A binder at this site must cope with both charge and grease. The target, a signal transduction histidine kinase from Eubacteriales (possibly a single domain of it), offers a mostly helical surface where acidic side chains, which are costly to strip of water, lie beside nonpolar ones. None of the binders described here has been made or tested; their structures and binding effects are all computed.

Target sequence: MTFTEKIEDILPEIDIDTGLMYCGDDEELFEEVVGEFIDGEMTASIEENYENENWKNYQIQVHAVKGTSLTIGAKKLHEEAMEIEQSVKKGDVDFAKEHHEAFMSHYKNVLEGLKRCIE

Starting nanobody: QGQLVESGGGLVQPGGSLRLSCADAGSNSNIVMKGWYRQAPGKERELVARIGSRGSISYADFVKGRFTISRDNAKSTLYLQMNSLKPEDTAMYYCAKLQRDPDGIAKFYWGQGTRVTVSA

Structure prediction before any mutation:
């Protein structure tokens, strides 16, 4: 199976056409970009900033996930990151607290699914 | 964002060599990859070689060991050493980079190209 066929099978929420568009329709490059998304994941540091109520750094990292998830076509994850980022910008930390666990669980699930596609 | 300028193209006989250079006057942060592409008359643009931010290198199958991509990070310059050139290598050669903007979204940037002509 090709890399994009594995994504369709294992993690169908990924919008492959969007990810390929950002990679110039180069499937091999798209696979490298997904690998960098995996290698650069921030789950531990986001959780640390959340637990320490360091909302400034939390916002910065969620902002980064918002952009990198869109680049690989993870549109639902992108939307979740965007909503949390916007809420923290406005000082609505209660919204972030309500959604943090679901966001992190989804982020980890996407990472795990993508790892299976590369190997 | 980034401005890519290629140089080193020209006319060369079959079997000859050329070294292409690409200077990047733009930011060096958030670069996902840099690479060389080519477009022959009447054909679609195709990858020749690329180097990723962590040093991974990929070559198109038609290169078959004849070309070597390299970089000088201190000078923000990408190179393509082309040996054993063939008439079918005749094309416009473009430097490209894939770079994330401040929102983390990757975008391609292209140079103007340098012409390589291989003819007897």
């Amino acid at each position: 199976m090709t890399f994009t066929e594995k994504i369709e099978d294992i993690l169908p929420e990924i919008d492959i056409d969007t990810g390929l568009m950002y990679c110039g329709d180069d499937e091999e490059l798209f696979e490298e970009v997904v690998g960098e998304f995996i290698d650069g994941e921030m789950t531990a540091s986001i959780e640390e900033n959340y637990e320490n109520e360091n909302w400034k750094n939390y916002q910065i990292q969620v902002h980064a996930v918002k952009g990198t998830s869109l680049t690989i076509g993870a549109k639902k994850l992108h939307e979740e990151a965007m909503e949390i980022e916007q809420s923290v910008k406005k000082g609505d930390v209660d919204f972030a607290k309500e959604h943090h666990e679901a966001f992190m669980s989804h982020y980890k699930n996407v990472l795990e699914g993508l790892k299976r596609c590369i190997e | 964002q980034g401005q890519l300028v290629e140089s080193g193209g020209g006319l060369v006989q079959p079997g000859g060599s050329l070294r292409l250079s690409c200077a990047d006057a733009g930011s060096n942060s958030n670069i996902v990859m840099k690479g060389w592409y080519r477009q022959a008359p009447g054909k679609e643009r195709e990858l020749v070689a690329r180097i990723g931010s962590r040093g991974s290198i990929s070559y198109a199958d038609f290169v078959k060991g004849r070309f070597t991509i390299s970089r000088d990070n201190a000078k923000s310059t990408l190179y393509l050493q082309m040996n054993s050139l063939k008439p079918e290598d005749t094309a416009m050669y473009y430097c490209a980079k894939l770079q994330r903007d401040p929102d983390g979204i990757a975008k391609f940037y292209w140079g103007q190209g340098t012409r390589v002509t291989v003819s007897a």

Residues are numbered sequentially along each chain, without an antibody numbering scheme. Every substitution is in the binder and is made on the template, meaning the best design so far.

The first mutant is p.Val32Gly + p.Arg50Asn. Val32 in CDR1 grazes target Val33 and Glu36, while Arg50 in CDR2 forms salt bridges with target Asp26, Glu28 and Glu32 and rests against Glu28 and Leu29. What this mutant does to predicted binding, relative to the template, is reduce it greatly. No reliable bound arrangement emerges. A short, neutral asparagine probably cannot satisfy the acidic cluster, although glycine may also loosen CDR1.

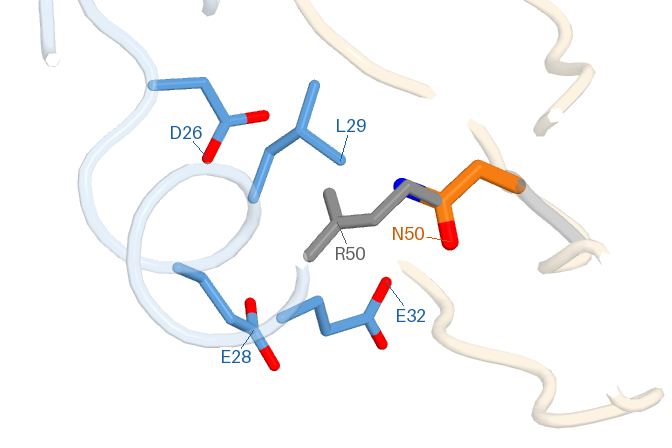
Substitution p.Arg50Asn overlaid on the template's pose, with the old side chain gray, the new one orange, and target Asp26, Glu28, Leu29 and Glu32 blue. The close-ups each come from a single predicted structure, whose polar contacts are dashed; the discussion ignores those that don't recur across predictions.

In p.Arg50Tyr + p.Leu98Ile, the same arginine changes along with a CDR3 leucine that lies against target Leu29. Judged against the template, the pair confers diminished binding in the model. The binder's placement is uncertain, but tyrosine plausibly falls short because it supplies bulk without positive charge.

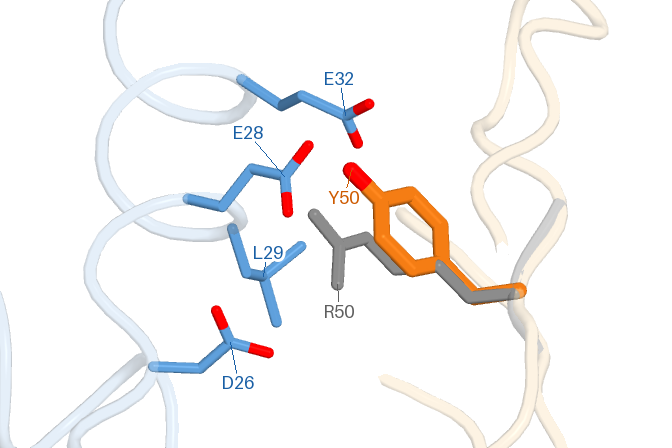
Substitution p.Arg50Tyr in the template's pose, with target Asp26, Glu28, Leu29 and Glu32.

Mutant p.Arg50Ser + p.Ser58Lys replaces the bridging arginine and a CDR2 serine that hydrogen-bonds to target Glu28. In complex with the target, it is predicted to bind less favorably than the template. Its contacts cannot be assigned, but a lysine at 58 apparently does not make up for the charge removed at 50.

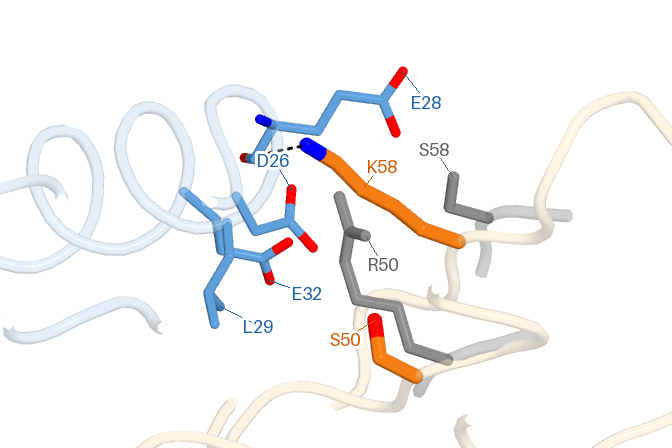
Substitutions p.Arg50Ser + p.Ser58Lys, with target Asp26, Glu28, Leu29 and Glu32.

Elsewhere in CDR2, p.Ser53Asp + p.Arg54Ala alters a serine hydrogen-bonded to target Glu36 and an arginine paired with target Asp39. Predicted binding strength seems lower than for the template. The model finds no convincing complex, perhaps because both substitutions make the loop more negative opposite an acidic surface.

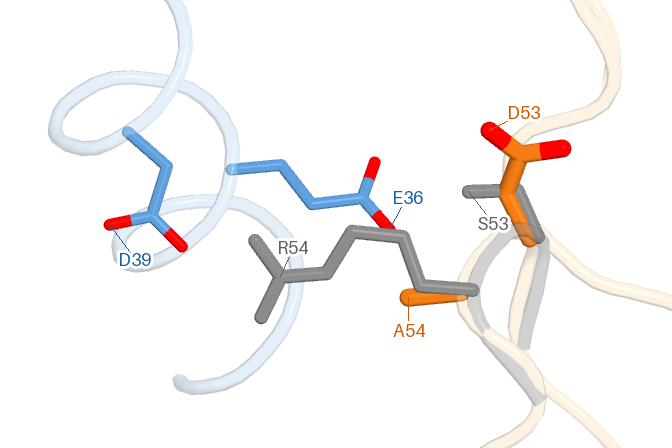
Substitutions p.Ser53Asp + p.Arg54Ala in the template's pose, with target Glu36 and Asp39.

Mutant p.Arg54Leu + p.Gly104Gln changes that arginine and a CDR3 glycine whose backbone hydrogen-bonds to target Thr71. Computed binding after these substitutions: reduced, tentatively. The geometry is unresolved. Lost positive charge is again a candidate, though the effect of the glutamine cannot be separated from it.

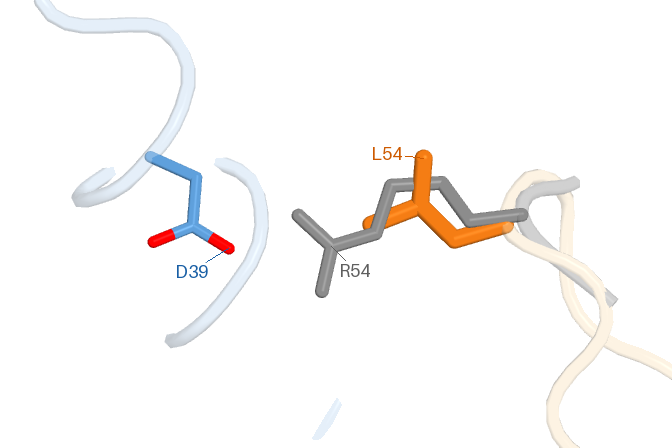
Substitution p.Arg54Leu in the template's pose, with target Asp39.

In p.Arg54Tyr + p.Ile105Leu, the partner of target Asp39 changes together with a CDR3 isoleucine seated on target Tyr22 and Leu70. The predicted effect is to weaken binding relative to the template. With no dependable structure, the cause could be the missing charge, leucine's different branching, or both.

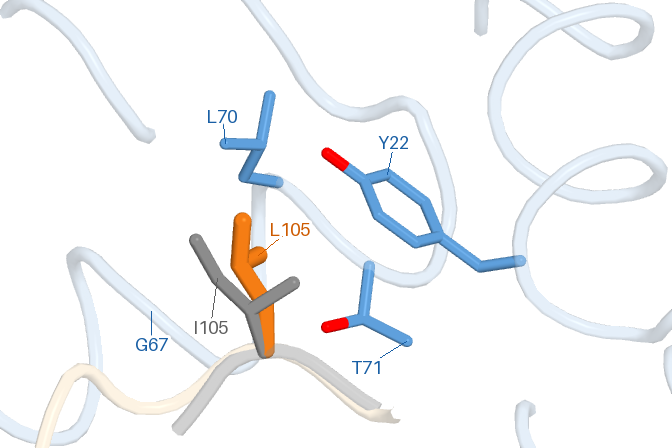
Substitution p.Ile105Leu in the template's pose, with target Tyr22, Gly67, Leu70 and Thr71.

Mutant p.Arg50Tyr + p.Leu98Val returns to the arginine at the acidic cluster and the leucine touching target Leu29. Against the template, it is expected to confer diminished binding. It too lacks a well-defined placement. Tyrosine at 50 is the shared suspect, although both mutants carrying it also put a beta-branched residue at 98.

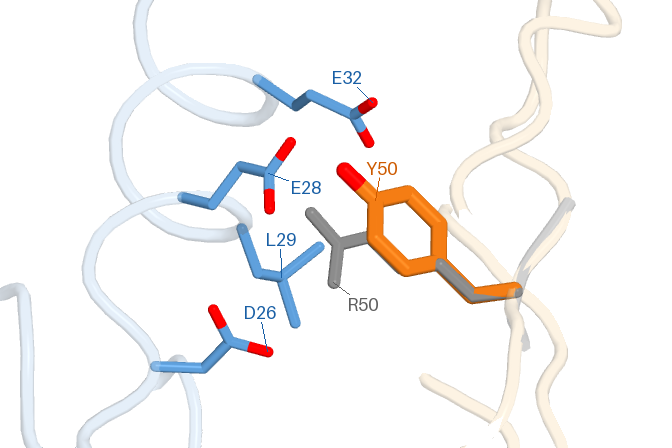
Substitution p.Arg50Tyr overlaid on the template's pose, beside target Asp26, Glu28, Leu29 and Glu32.

With p.Met33Phe + p.Leu98Asp, both original side chains, from CDR1 and CDR3 respectively, lean on target Leu29. The mutant is predicted to bind far less favorably than the template. No trustworthy contacts emerge. Burying a carboxylate beside a leucine is probably costly, and a rigid phenyl ring may not fit where flexible methionine does.

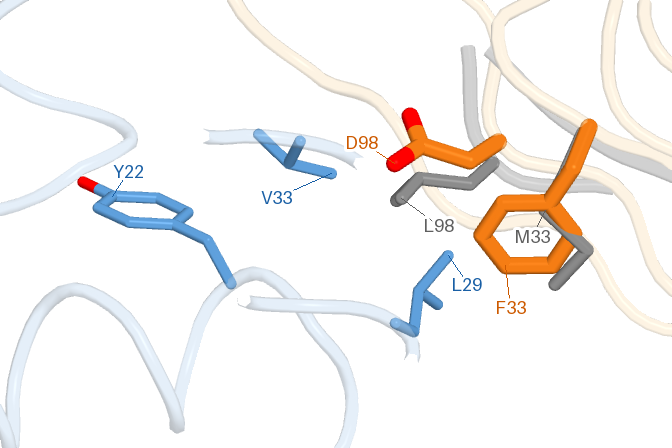
Substitutions p.Met33Phe + p.Leu98Asp in the template's pose, with target Tyr22, Leu29 and Val33.

Mutant p.Arg50Met + p.Asp103Phe replaces the bridging arginine and a CDR3 aspartate that brushes target His63 and Gly67. Its modelled binding seems weaker than the template's. The complex is poorly defined, but since methionine keeps much of arginine's length, the result suggests that nonpolar reach at 50 is insufficient. The phenylalanine may also contribute.

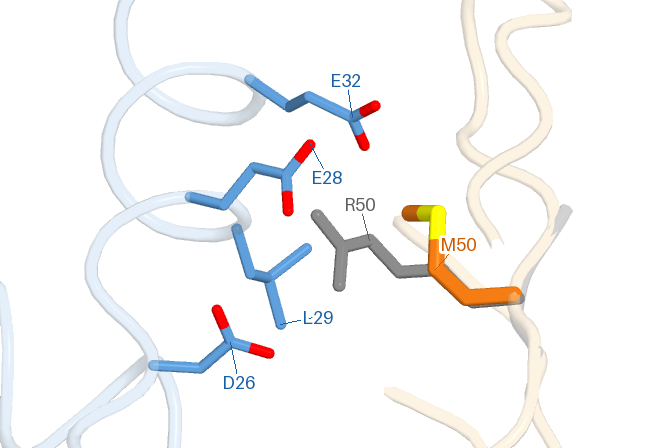
Substitution p.Arg50Met in the template's pose, with target Asp26, Glu28, Leu29 and Glu32.

In p.Val32Lys + p.Leu98Lys, lysines replace the valine skimming target Val33 and Glu36 and the leucine against target Leu29. Predicted binding after the change: sharply reduced. The binder finds no clear seat. Positive charge apparently needs the right location, and at 98 it would face a nonpolar side chain.

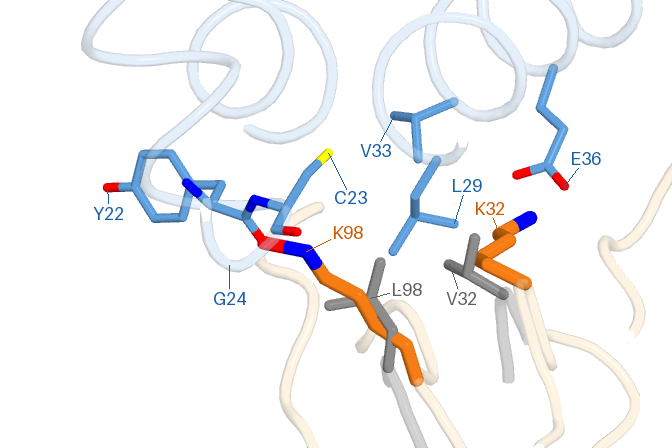
Substitutions p.Val32Lys + p.Leu98Lys, with target residues including Tyr22, Leu29, Val33 and Glu36.

Mutant p.Pro102Trp + p.Ala106Leu changes CDR3 residues whose backbones hydrogen-bond to target His63 and Thr71, respectively. What it does to predicted binding is improve it greatly, and it becomes the template. Trp102 keeps the backbone bond to His63, while Leu106 nestles against target Val33 and Thr71. The leucine probably buries surface that alanine cannot reach, but the tryptophan may share the credit.

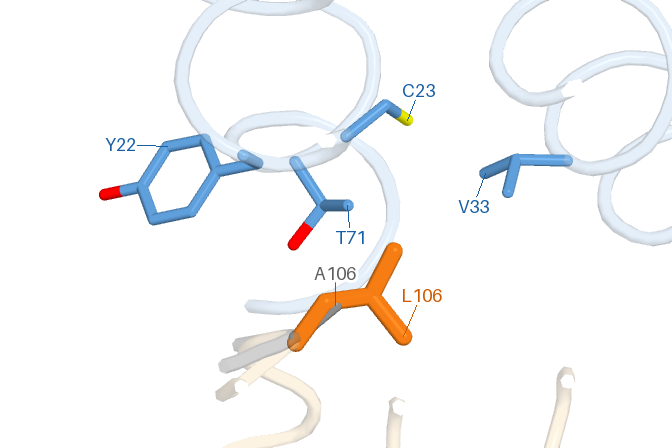
Substitution p.Ala106Leu, with target Tyr22, Cys23, Val33 and Thr71.

In p.Ser58Arg + p.Trp102Leu, the serine bonded to target Glu28 changes along with the tryptophan whose backbone binds target His63. Judged against the template, the pair confers essentially no change in computed binding and is not carried forward. Arg58 lies against Glu28 and forms a salt bridge with it, whereas Leu102 scarcely reaches His63. A gain and a loss may cancel, or neither may matter much.

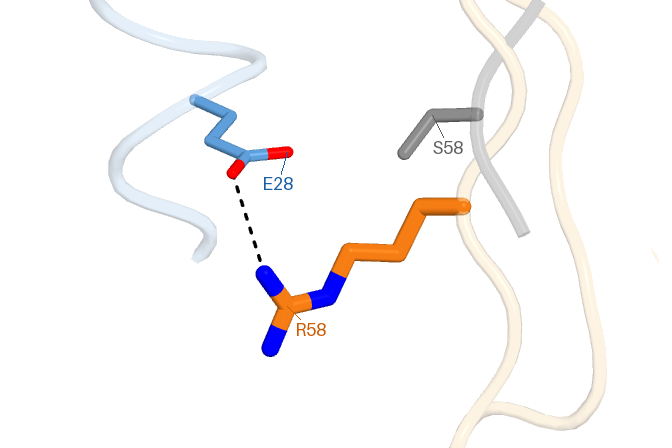
Substitution p.Ser58Arg, with target Glu28.

Mutant p.Gly52Thr + p.Arg54Lys alters a CDR2 glycine in marginal contact with target Glu32 and the arginine paired with target Asp39. It is predicted to bind more favorably than the template and takes its place. Thr52 fits against target Leu29 and Glu32 and hydrogen-bonds to the latter, while Lys54 rests on Glu32 without bridging to Asp39.

The surroundings shift too. Binder Ser56 moves its hydrogen bond from target Glu32 to Glu28, and binder Arg100 gains a salt bridge to target Glu36. Binder Ser53 loses its bond to Glu36, and binder Leu98 leaves Leu29. Filling the space at 52 while keeping a cation at 54 may explain the gain, and the Asp39 bridge itself appears dispensable.

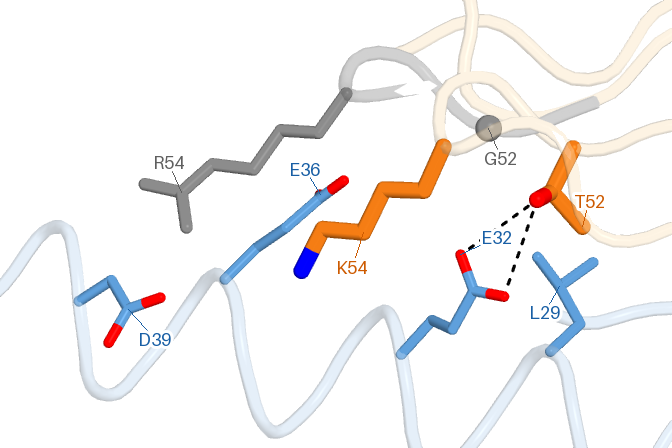
Substitutions p.Gly52Thr + p.Arg54Lys, with target Leu29, Glu32, Glu36 and Asp39.

Mutant p.Arg50Asn + p.Thr52Trp replaces the arginine, now bridging target Asp26 and Glu28, and the threonine on target Leu29 and Glu32. Predicted binding strength seems far lower than for the template. No credible complex results, plausibly because the acids lose their partner while tryptophan crowds a space that suits threonine.

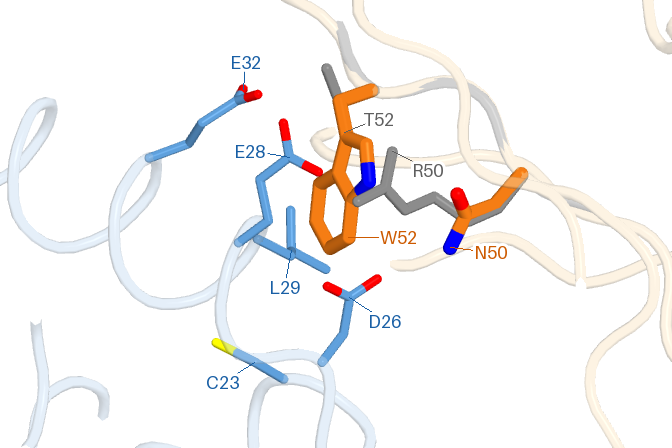
Substitutions p.Arg50Asn + p.Thr52Trp in the template's pose, with target Cys23, Asp26, Glu28, Leu29 and Glu32.

In CDR3, p.Arg100Ser + p.Asp103Pro changes an arginine that pairs with target Glu36 and touches Thr68, and an aspartate hydrogen-bonded to target His63. Modelled binding after these substitutions: greatly reduced. Ser100 makes no lasting contact. Pro103 meets target His63 and Lys66 and forms a main-chain hydrogen bond with Gly67, and binder Trp102 gains a hydrogen bond to His63. These additions seemingly cannot repay the lost salt bridge, though proline may also strain the loop.

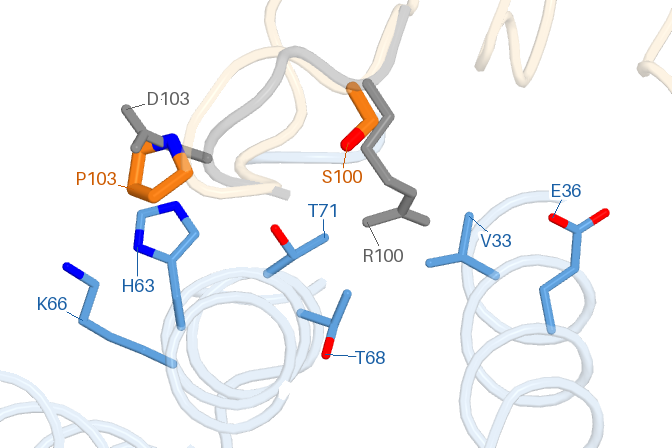
Substitutions p.Arg100Ser + p.Asp103Pro, with target residues including Glu36, His63, Lys66 and Thr68.

Mutant p.Trp102Asn + p.Leu106Thr exchanges the tryptophan now lying on target His63 and the leucine against target Val33 and Thr71. Its predicted effect is to weaken binding severely relative to the template. Asn102 has no stable partner, and Thr106 retains contact with Thr71, including a backbone hydrogen bond, but not with Val33. Binder Gly104 also loses its bond to Thr71, and binder Ile105 leaves target Tyr22. Smaller, polar side chains thus appear to unseat this stretch of CDR3.

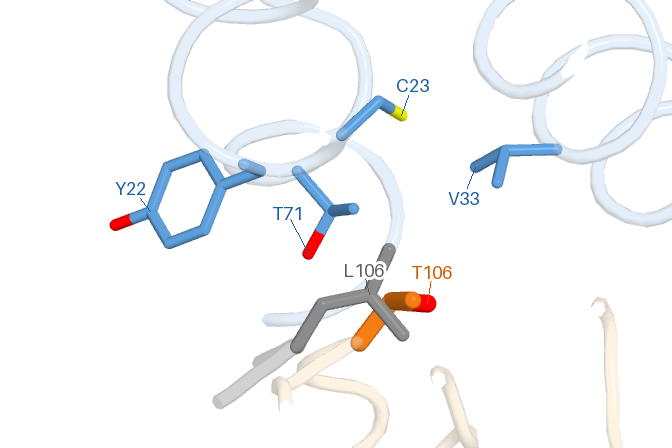
Substitution p.Leu106Thr, with target Tyr22, Cys23, Val33 and Thr71.

In p.Val32Glu + p.Arg50Asn, the old valine lightly touches target Leu29 and Glu36, and the arginine bridges target Asp26 and Glu28. Judged against the template, the mutant confers much diminished binding in the model. Its placement is unreliable. Removing a cation and adding an anion probably sets the binder against the target's acids.

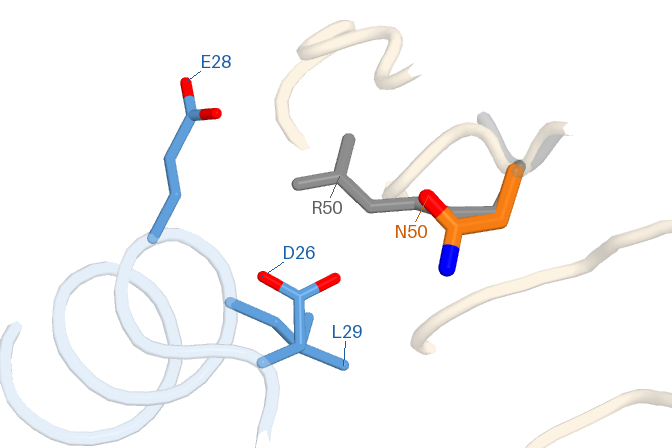
Substitution p.Arg50Asn in the template's pose, with target Asp26, Glu28 and Leu29.

Mutant p.Ser58Lys + p.Gly104Tyr changes a serine that now has no persistent contact and the glycine whose backbone binds target Thr71. It is expected to bind more favorably than the template and replaces it. Tyr104 lies across target His63, Ala64, Gly67 and Thr68, while Lys58 only skirts target Asp26 and Glu28. Binder Trp102 regains its backbone bond to His63, and binder Ser56 and Asp103 lose their hydrogen bonds to Glu28 and His63, respectively.

The target's small alanine and glycine probably leave room for a ring to lie along the helix. That makes tyrosine the likelier contributor, although neither substitution is examined alone.

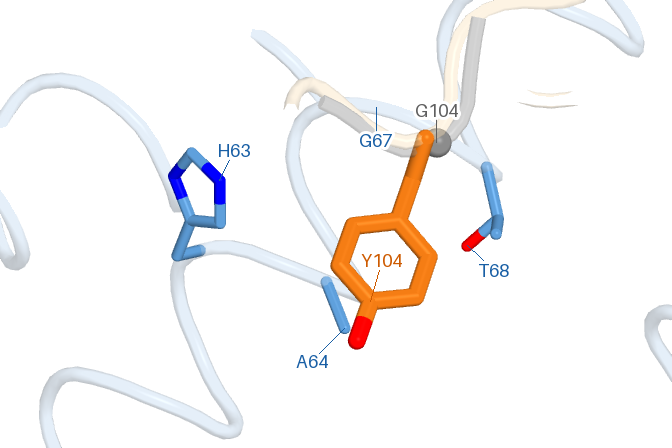
Substitution p.Gly104Tyr, with target His63, Ala64, Gly67 and Thr68.

The best design overall carries p.Gly52Thr + p.Arg54Lys + p.Ser58Lys + p.Pro102Trp + p.Gly104Tyr + p.Ala106Leu. It is predicted to bind far better than the starting nanobody, and its interface is modelled with confidence.

Final sequence: QGQLVESGGGLVQPGGSLRLSCADAGSNSNIVMKGWYRQAPGKERELVARITSKGSIKYADFVKGRFTISRDNAKSTLYLQMNSLKPEDTAMYYCAKLQRDWDYILKFYWGQGTRVTVSA

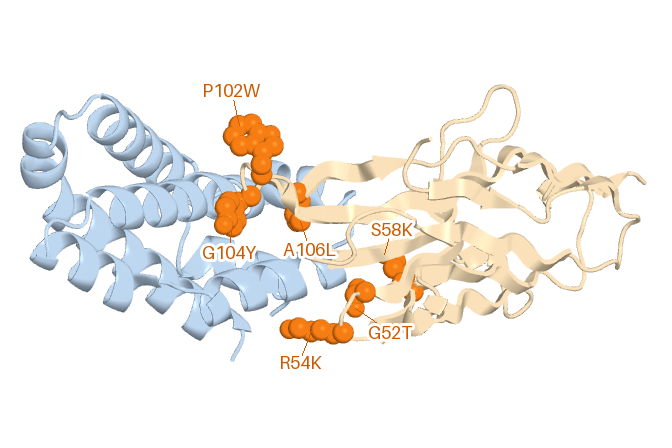
The final complex, with the target pale blue, the binder pale orange, and side chains that differ from the start as orange spheres.

The predictions favor a binder that places cations directly opposite the target's acids: Arg50 at target Asp26 and Glu28, and Arg100 at target Glu36. Around target Glu32, they favor a small hydrogen-bonding side chain at 52 and a retained positive charge at 54. A cation at 58 is tolerated, but its value is unclear.

The rest of the favored interface is largely nonpolar or aromatic. Binder Met33 covers target Leu29. In CDR3, Trp102 meets target His63, Tyr104 spans the adjoining helix face, Ile105 sits on target Tyr22, Gly67 and Leu70, Leu106 reaches target Val33 and Thr71, and Phe108 lies over target Gly24.

Because all substitutions come in pairs, these individual preferences are inferences. With that caveat, the predictions argue against removing arginine at 50 or 100, neutralizing 54, putting either charge at 98, adding acids at 32 or 53, crowding 52, or making 102 and 106 small and polar.